The target was a ThiF family adenylyltransferase from Kineococcus, possibly a single domain of the full protein. Its site combined helical residues with several loops, including a proline-rich stretch near the C-terminus.

Target sequence: MAAPDLSLTGVPLAVRPGRRLQVGSSPRSGSVVGPLERDEVEALLALAVHGPTSATAAGARRAAALLRELTVSGAVLPGRLAAGVRRLSPGPTSRWVPDAVAWAAYDPDGPPGPERLAARRRRRVAVVGAGRTGAGLAAVLSAAGIGRVVAEDGRLVAEADVSPAGLRAEHVGSRRGSAAEQVAAEVAVPHPVRRPGRRAAREDDGPGRDGPADLVVLVDHHAARSASAQQLLAQDVPHLSVVVRDTDAVVGPLVLPGRTACLRCLDLHRTDADPGWPLALDQLSTAALSPTAAGTAHEETATATLLAGLVALQVLAHLDGLTPLARGATLEVLLPEGVVQVRRWLPHPECGCVDLPLPGTAAG

Starting binder, an 80-residue miniprotein: MDYEYLDLLKNFLVLFMLYLRRFLRYMKGRKFSKEEIRRRFLKGFNKLKKEYEEKFKGFSSKDALKDYNEVVEELERFLR

Backbone model:
């Protein structure tokens, strides 16, 4: 079998019997189109193999016209395929290409990949708690194009904080927040978007260092820190809770103040189900803040790597204008299995955080 | 319990600050007189006060309602 590897700018193509063309490899998004005329199949394959400049001018226009026509006819494939091809310039290789391609496929109605990454450059994220998970998260967000990642952690780096994508052995003894920010800066996506040369000197002029965060990620051990979450709620700052426990981790909720269940909502629900929850929460929160709390919830190597990625997906979806799964929900990661269970949370009737009498509401 | 009413008082203050910040953000750039802005703000603030006054009346401790009323007085002074 000599089927060629066919790809249309990161979307694979496969020829099927009867002059049909499979676009994509996942059943979630892939489709089969056709039957096509022989010259239509050849035009699409030429575009996929050689790019838009490879055929005659007539051949390139034929392929583009076919993609447009399939999109207009309502075929499922053309929207995703056309967006992928149009949004990815076959220009110089860049570190941003994998993220641009993937997120165009995840959100085909969104901006093209390069514009998506340019929009991320204007975003500010704070990560509170820069152990293995938090430092790894900071690095992932920076590499994914977030313009400013701040890591808030005054503890000193210990040997147990060293991890593959986070803090390194050379950081031991330095402050965890500063070290995490250094790692994030080293892997940052270079964005000389349209003008090579002197524009590179202004890449550090992204969002201001002291402005409000677009999102704050709170990384805690055993129990979430309620005081920090209450302050962020009062400040109308979106935040995402991450809690590493002994045999699971809880990612979420992503809280939109006044619009979704907040951490107090969750604690009220947990108290309804378990009247002992407030006393346990208080004790676990206090123990996690003690000077001996370093390593109290062991951020095992694979777990911390998994959580950094999983949390980053929630953050990026939110900042890109999508609805992350963690909005109004917790992603409960069972360990060591790595199975994610989703639990949705409604605002609690005794909390009041979503009932504010704001102007312009239909209720008001 | 004392812990419950203190938690409720903290939550009232958190919600007041959230309301204030979102109200001011909503009003930014809109052309209302200061008097109209104040009137609209107080309408919502009075709803929040009434709801929480009822909650604090539900505690058997008279300190709960007293502490709540003192916080409200300080907030009203601040809003002058």
């Amino acid at each position: 079998m000599a089927a060629p590897d066919l790809s249309l700018t990161g979307v694979p193509l496969a020829v099927r019997p009867g002059r049909r063309l499979q676009v994509g490899s996942s059943p979630r998004s892939g489709s089969v189109v056709g039957p096509l005329e022989r010259d239509e199949v050849e035009a699409l394959l030429a575009l996929a193999v050689h790019g838009p400049t490879s055929a005659t001018a007539a051949g390139a226009r034929r392929a583009a016209a076919l993609l447009r026509e399939l999109t207009v006819s309502g075929a499922v494939l053309p929207g995703r395929l056309a967006a992928g091809v149009r949004r990815l310039s076959p220009g110089p290789t860049s570190r941003w290409v994998p993220d641009a391609v993937a997120w165009a496929a995840y959100d085909p109605d969104g901006p093209p990949g390069p514009e998506r990454l340019a929009a991320r450059r204007r975003r500010r994220v704070a990560v509170v708690g820069a152990g293995r998970t938090g430092a790894g998260l900071a690095a992932v967000l920076s590499a994914a194009g977030i313009g400013r990642v701040v890591a808030e952690d005054g503890r000193l780096v210990a040997e147990a904080d060293v991890s593959p994508a986070g803090l390194r052995a050379e950081h031991v003894g330095s402050r965890r927040g500063s070290a995490a920010e250094q790692v994030a800066a080293e892997v940052a996506v270079p964005h000389p978007v349209r003008r090579p040369g002197r524009r590179a000197a202004r890449e550090d002029d992204g969002p201001g260092r002291d402005g409000p965060a677009d999102l704050v990620v709170l990384v805690d051990h055993h129990a979430a820190r309620s005081a920090s979450a209450q302050q962020l709620l009062a400040q109308d700052v979106p935040h995402l809770s991450v809690v590493v426990r002994d045999t699971d981790a809880v990612v979420g909720p992503l809280v939109l103040p006044g619009r979704t269940a907040c951490l107090r909502c969750l604690d009220l629900h947990r108290t309804d189900a378990d009247p002992g929850w407030p006393l346990a929460l208080d004790q676990l929160s206090t123990a996690a803040l003690s000077p001996t709390a370093a390593g109290t919830a062991h951020e095992e190597t694979a777990t911390a790597t998994l959580l950094a990625g999983l949390v980053a997906l929630q953050v990026l979806a939110h900042l890109d204008g999508l609805t992350p799964l963690a909005r109004g929900a917790t992603l409960e990661v069972l360990l060591p299995e790595g199975v994610v269970q989703v639990r949705r949370w409604l605002p609690h009737p005794e909390c009041g955080c979503v009932d504010l009498p704001l102007p312009g509401t239909a209720a008001g | 319990m004392d812990y419950e009413y203190l938690d409720l008082l903290k939550n009232f203050l958190v919600l007041f600050m959230l309301y204030l910040r979102r109200f001011l953000r909503y009003m930014k750039g809109r052309k209302f007189s200061k008097e109209e802005i104040r009137r609209r703000f107080l309408k919502g603030f009075n709803k929040l006060k009434k709801e929480y006054e009822e909650k604090f009346k539900g505690f058997s401790s008279k300190d709960a309602l007293k502490d709540y009323n003192e916080v409200v007085e300080e907030l009203e002074r601040f809003l002058r």

The binder's first helix made most of the starting contacts. It ran from target Arg264 and Cys351, past Leu233, Ala234 and Asp236, to the loop spanning Leu356 to Pro359, while the second helix added a salt bridge to target Glu350. All structures and outcomes here were computed, and none was confirmed by experiment. Each variant was built on the baseline, the best design up to that point, and compared with it.

## Variant 1

The variant p.Leu15Phe+p.Tyr19Trp+p.Lys47Glu was predicted to bind far more loosely than the baseline. Binder Leu15 had rested against target Gly352 and Cys353, and Tyr19 against target Pro357 and Leu358, while Lys47 only grazed the site. The variant could not be placed reliably. A phenyl ring may have been too bulky so close to the target backbone, although no swap was tested alone.

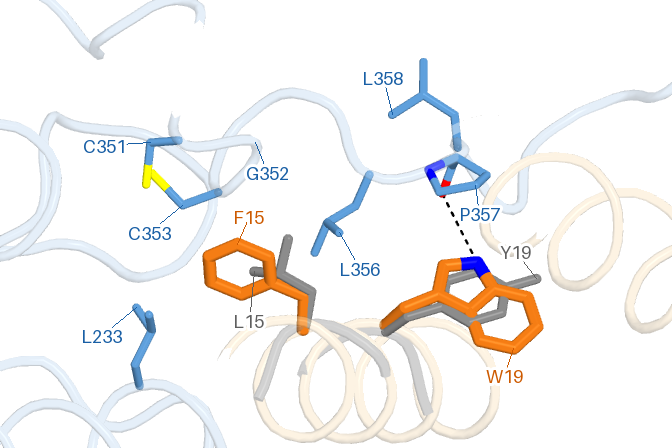
Close-up of p.Leu15Phe+p.Tyr19Trp near target Gly352, Cys353 and Pro357, with old side chains gray, new ones orange and target residues blue. The close-ups each come from a single predicted structure, whose polar contacts are dashed; the text counts only contacts that most of the models share.

## Variant 2

The model suggested that p.Asn11Gln+p.Leu18Glu severely hindered recognition of the target. Binder Asn11 had lain against target Arg264 and hydrogen-bonded to the Cys351 backbone. Binder Leu18 had sat among target Asp236, Pro257 and Leu356. No dependable complex emerged, plausibly because glutamate brought a negative charge into a largely nonpolar spot beside an aspartate.

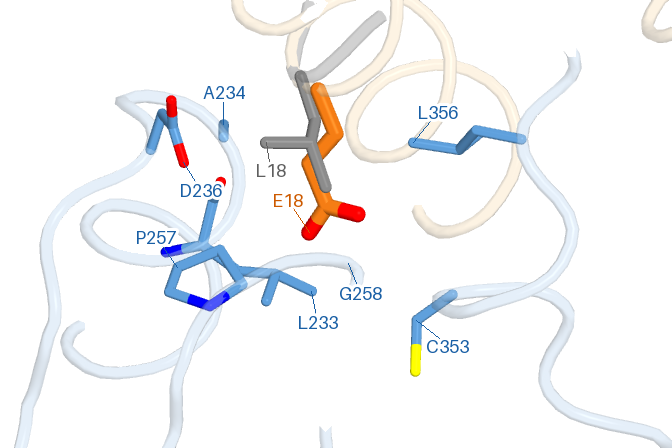
The p.Leu18Glu swap laid onto the baseline pose, with target Asp236, Pro257 and Leu356.

## Variant 3

With p.Leu6Glu+p.Asn11Glu+p.Arg22Pro, much of the predicted affinity was lost, and the binding mode became uncertain. Binder Leu6 had made no lasting contact, but Arg22 had touched target Asp236 and Leu358 and hydrogen-bonded to the Pro257 backbone. Proline cannot offer that bond and tends to break helices. Glutamate at binder position 11 also lacked the amide donor that asparagine could offer target Cys351.

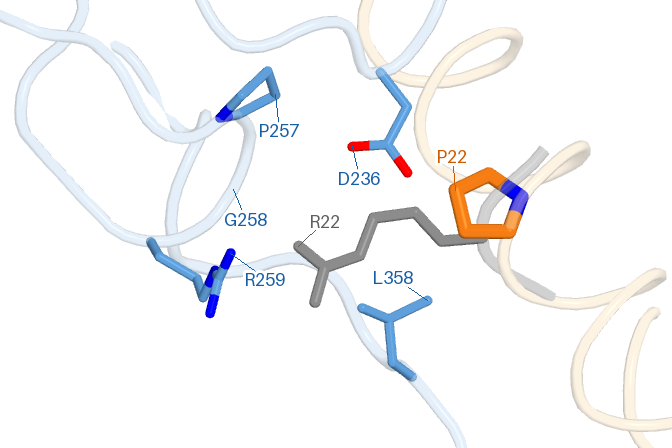
The p.Arg22Pro swap laid onto the baseline pose, with target Asp236, Pro257 and Leu358.

## Variant 4

For p.Met17Gln+p.Leu18Met+p.Lys47Ala, the computed verdict was destabilizing for binding. Binder Gln17 kept the contact with target Ala234, and Ala47 stayed marginal. Met18 retained leucine's partners and added target Leu233 and Ala234, including a backbone hydrogen bond to the latter, while binder Arg22 lost touch with target Leu358. The contacts did not clearly explain the decline, though flexible methionine may have fitted less snugly than leucine.

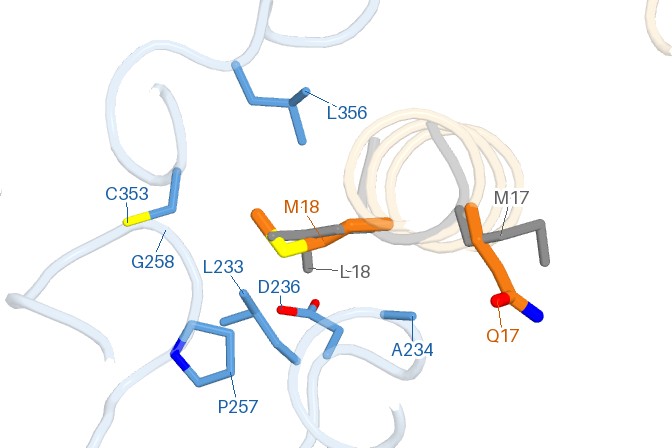
Close-up of p.Met17Gln+p.Leu18Met with target Leu233, Ala234, Pro257 and Leu356.

## Variant 5

When p.Asn11His+p.Tyr19Trp+p.Lys47Glu was introduced, predicted binding improved, and this variant became the baseline. Binder His11 preserved asparagine's hydrogen bond to the target Cys351 backbone and added one to Arg264. Trp19 lay against target Leu356 and Pro357 and hydrogen-bonded to the Pro357 backbone, which suits an indole's broad face and NH donor. Binder Glu47 remained peripheral, and Arg22 lost its contact with target Leu358.

Variant 1 had carried the same swaps at positions 19 and 47. Its decline therefore pointed to Phe15, the absence of His11, or both.

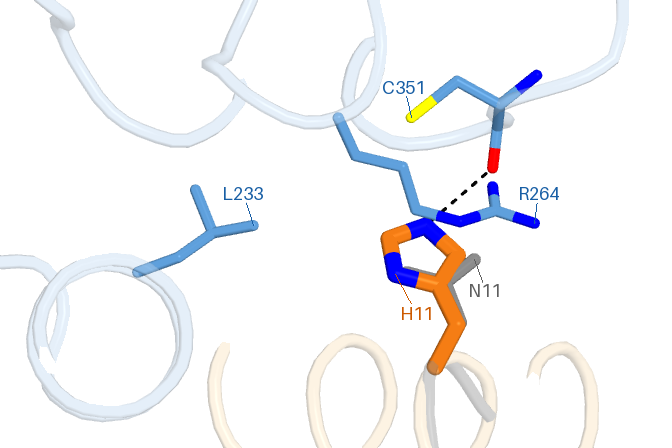
Close-up of p.Asn11His with target Leu233, Arg264 and Cys351.

## Variant 6

The variant p.Arg22Gln+p.Tyr26Glu was expected to bind about as tightly as the baseline, which was kept. Binder Gln22 retained the hydrogen bond to the target Pro257 backbone, added one to Asp236 and reached Leu358. Glu26 still met target Pro359 and hydrogen-bonded to the Gly360 backbone. Binder Trp19, Met27 and Glu47 also gained contacts along that loop. Losing the tyrosine ring against proline may have offset these gains.

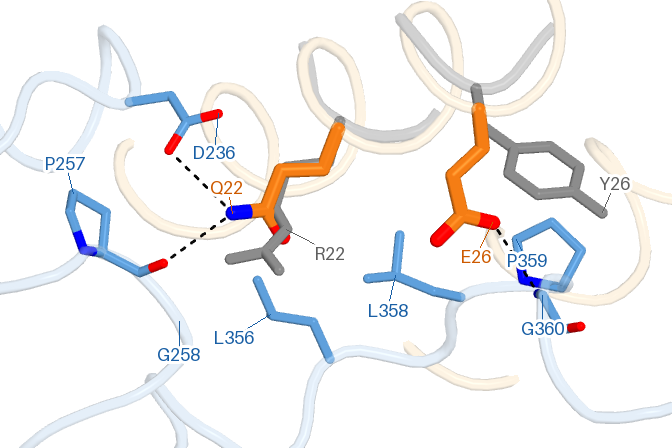
Close-up of p.Arg22Gln+p.Tyr26Glu with target Asp236, Pro257, Pro359 and Gly360.

## Variant 7

According to the model, p.Leu8Gln+p.Glu51Arg+p.Ser60Pro hindered recognition. Binder Arg51 reached target Asp355 and hydrogen-bonded to its backbone, where glutamate had made no stable contact. Gln8, like leucine, only brushed target Arg264, and position 60 stayed off the interface. These contacts did not account for the loss. Gln8 or the loop proline may have disturbed the binder's own fold.

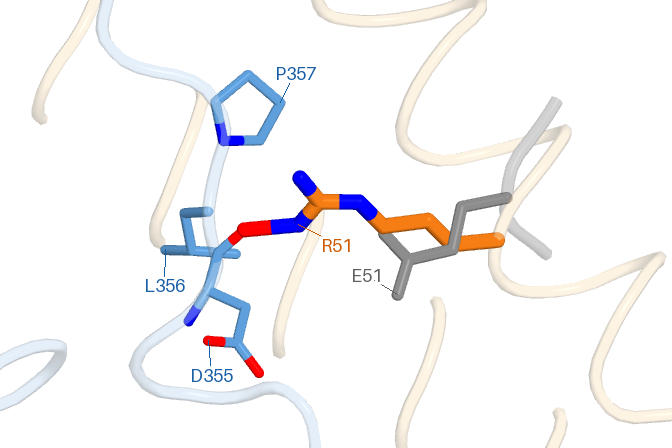
Close-up of p.Glu51Arg with target Asp355, Leu356 and Pro357.

## Variant 8

As a result of p.Leu15Tyr+p.Leu18Arg+p.Arg40Phe, predicted affinity fell sharply, and no trustworthy pose remained. Both binder leucines had touched target Leu356, with Leu15 also against Gly352 and Cys353, and Leu18 against Leu233, Asp236 and Pro257. A large ring and a long charged chain probably suited this close packing poorly. Phenylalanine also could not replace binder Arg40's hydrogen bonding to the backbone of target Pro359 and Gly360.

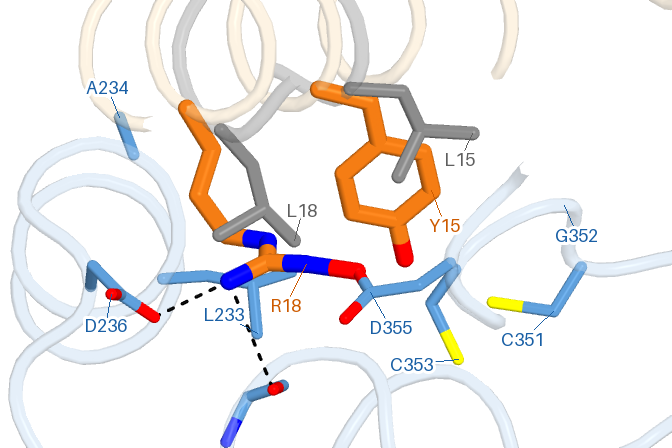
Close-up of p.Leu15Tyr+p.Leu18Arg with target Leu233, Asp236, Gly352 and Cys353.

## Variant 9

The change p.His11Tyr+p.Arg40Val+p.Lys43Met was computed to be strongly destabilizing for binding, leaving the binder's placement unresolved. Tyrosine may have been too long to reproduce binder His11's bonds to target Arg264 and Cys351. The other swaps removed positive side chains from the second helix, where Arg40 and Lys43 had met the target's tail between Pro359 and Gly364. The causes could not be separated.

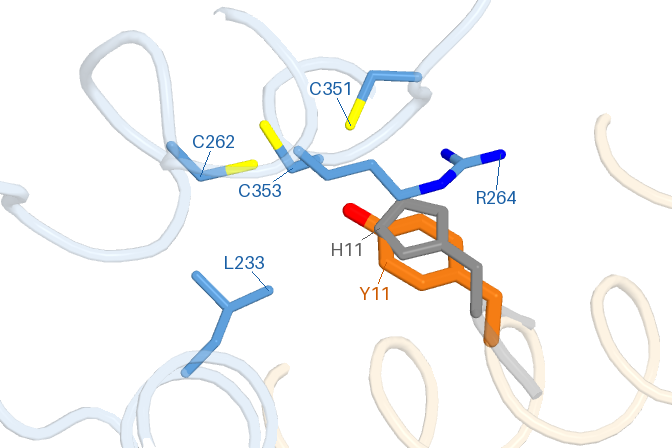
Close-up of p.His11Tyr with target Cys262, Arg264 and Cys351.

## Variant 10

Introducing p.Lys10Gln+p.Trp19Leu+p.Arg25Trp greatly impaired modelled binding. Binder Leu19 still touched target Pro357 but lost tryptophan's backbone hydrogen bond and its contact with Leu356. Trp25 found no steady partner, whereas arginine had formed a salt bridge with target Asp236. Binder Asp7 also lost its bridge to target Arg264. New links, from binder Gln10 to target Gln230 and binder Arg22 to target Asp236, apparently did not compensate.

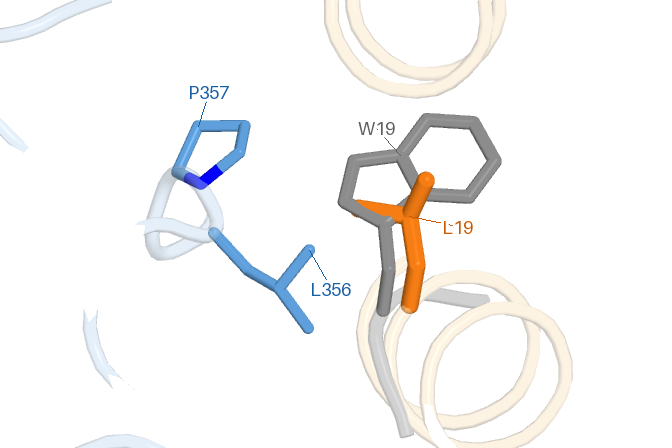
Close-up of p.Trp19Leu with target Leu356 and Pro357.

## Variant 11

The variant p.Leu18His+p.Lys43Arg+p.Lys55Pro was predicted to be a far looser binder than the baseline, with no credible docking position. Histidine put a polar ring where binder Leu18 had nestled among target Leu233, Pro257 and Leu356. Binder Lys55 had only just reached target Glu350, but proline there could have distorted the second helix. Arg43 kept its predecessor's charge and seemed the mildest swap.

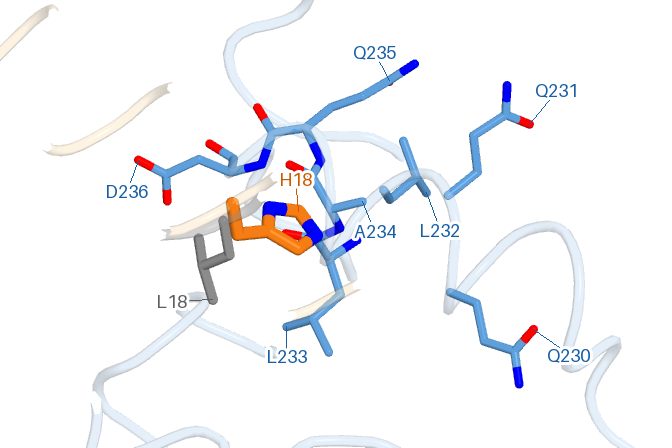
The p.Leu18His swap laid onto the baseline pose, with target Leu233, Ala234 and Asp236.

## Variant 12

The model indicated that p.Asp7Leu+p.Leu18Ile+p.Arg25Gln badly weakened recognition, and it settled on no reliable complex. The swaps removed the charges behind the salt bridges from binder Asp7 to target Arg264 and from binder Arg25 to target Asp236. Ile18 remained nonpolar but branched closer to the backbone than leucine. Its shape may have mattered, although the lost charges could have been enough.

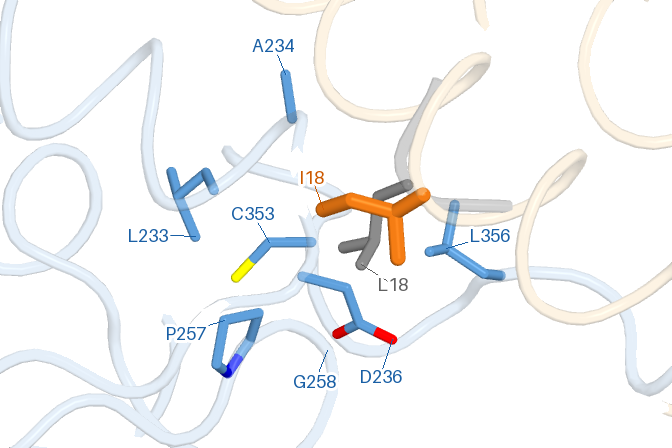
Close-up of p.Leu18Ile with target Leu233, Asp236, Pro257 and Leu356.

## Variant 13

Following p.Val14Ile+p.Leu18Met+p.Arg25Glu, computed affinity dropped steeply. Binder Ile14 added target Gln230 to valine's contacts with Leu233 and Ala234. Met18 extended to target Gly258 and Cys353, while binder Leu15 lost touch with target Leu356. Glu25 gave up the salt bridge to target Asp236 and brought a like charge to that area, a likely cost that the wider packing did not repay.

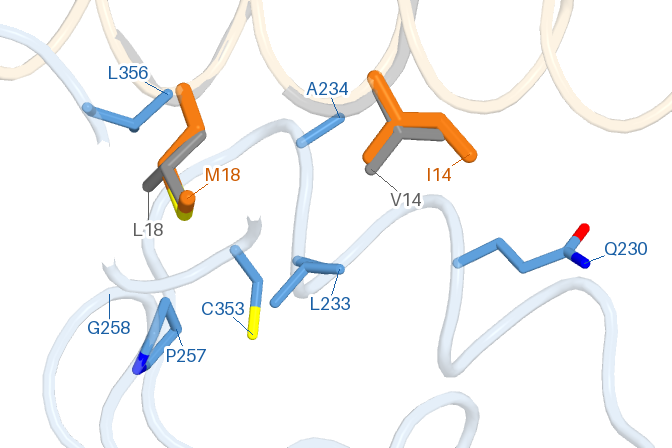
Close-up of p.Val14Ile+p.Leu18Met with target Gln230, Leu233, Pro257 and Cys353.

## Variant 14

For p.Arg22Gln+p.Glu51Arg, the predicted verdict was stabilizing for binding, and both swaps entered the baseline. Binder Gln22 again hydrogen-bonded to target Asp236 and the Pro257 backbone and touched Leu358. Its neutral amide may have suited a spot near target Arg259 better than arginine did. Binder Arg51 bonded to the target Asp355 backbone, and binder Trp19, Met27 and Glu47 gained contacts with target Leu358, Pro359 and Pro357, respectively.

Each swap had appeared before without a net gain. Their companions in variants 6 and 7 may have masked a benefit, or the pair may have worked together.

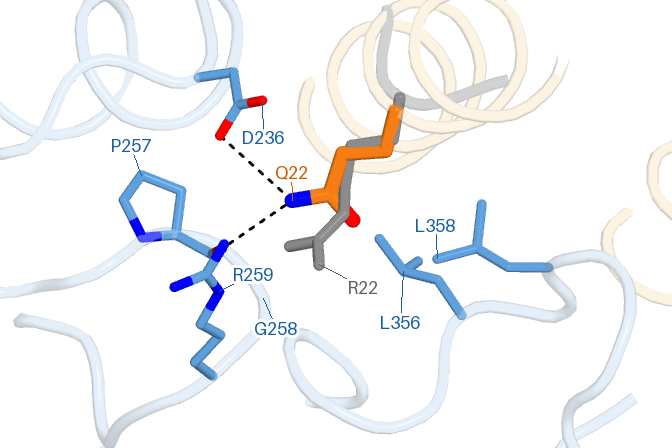
Close-up of p.Arg22Gln with target Asp236, Pro257, Arg259 and Leu358.

## Variant 15

Once p.Leu8Arg+p.Arg51Glu was introduced, expected binding was heavily impaired. Binder Glu51 lost the hydrogen bond to target Asp355 and merely skimmed Gly352, and binder Lys55 lost its salt bridge with target Glu350. Arg8 made no lasting contact. The result fitted a preference for positive charge facing this acidic stretch, but Leu8 had also been replaced in variant 7 and may have contributed to both declines.

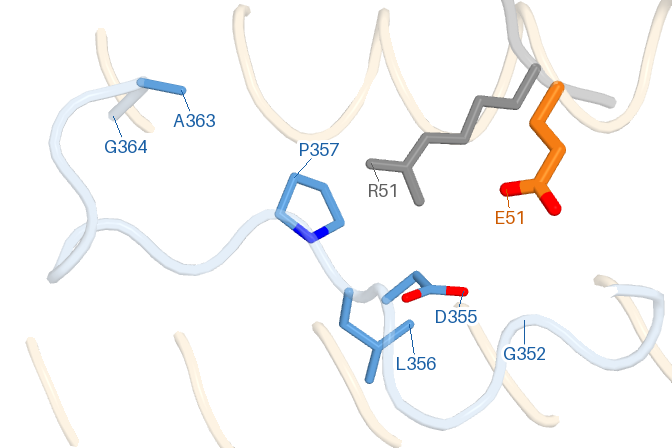
Close-up of p.Arg51Glu with target Gly352, Asp355 and Pro357.

## Variant 16

The variant p.Arg25Lys+p.Arg40Met was predicted to be on par with the baseline and was not carried forward. Binder Lys25 preserved the salt bridge to target Asp236, suggesting that either positive side chain could serve. Met40 lay against target Pro359, which arginine had scarcely reached in this baseline. Binder His11 also recovered its hydrogen bond to target Arg264, which the baseline had lacked.

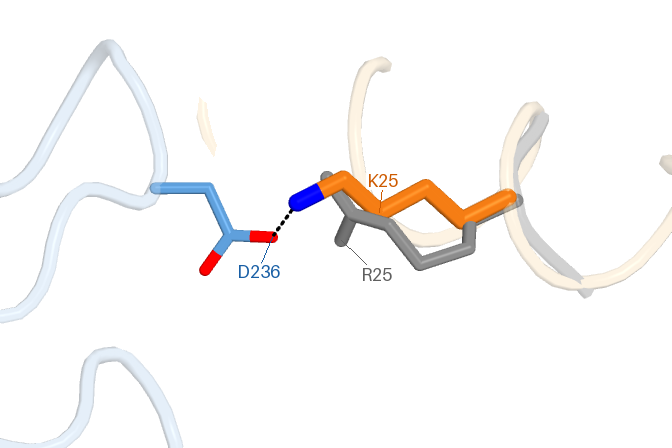
Close-up of p.Arg25Lys with target Asp236.

## Final design

The best design was variant 14, which differed from the start by p.Asn11His+p.Tyr19Trp+p.Arg22Gln+p.Lys47Glu+p.Glu51Arg. It was predicted to bind far better than the starting binder, with a confidently modelled interface.

Final sequence: MDYEYLDLLKHFLVLFMLWLRQFLRYMKGRKFSKEEIRRRFLKGFNELKKRYEEKFKGFSSKDALKDYNEVVEELERFLR

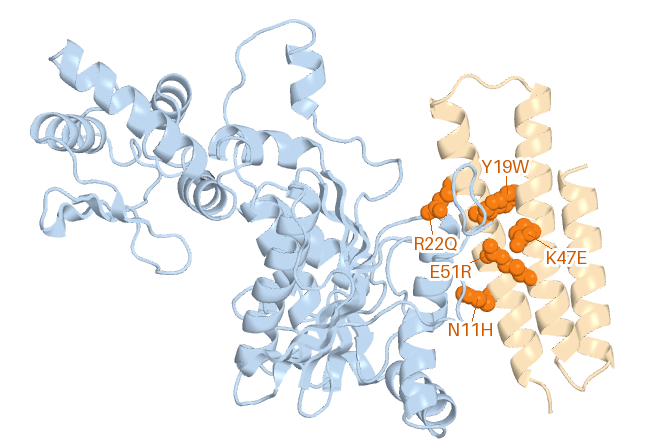
The whole final complex, with the target pale blue, the binder pale orange and side chains that differ from the start as orange spheres.

## What the predictions favored

The predictions favored a first helix with a compact nonpolar center: binder Val14 against target Leu233 and Ala234, Leu15 against Gly352 and Cys353, and Leu18 between Leu233, Pro257 and Leu356. Binder Trp19, Phe23, Tyr26 and Met27 covered the target loop from Leu356 to Pro359.

Around that center, the preferred side chains bonded to the target backbone: binder His11 to Cys351, Trp19 to Pro357, Gln22 to Pro257 and Arg51 to Asp355. Complementary charges completed the interface, with binder Asp7 facing target Arg264, arginine or lysine at position 25 facing target Asp236, and binder Lys55 facing target Glu350.

The predictions disfavored every tested replacement of binder Leu18 or Leu8, aromatic rings at position 15, loss of positive charge at position 25 and prolines within the helices. Because swaps always came in groups, each of these preferences remained an inference.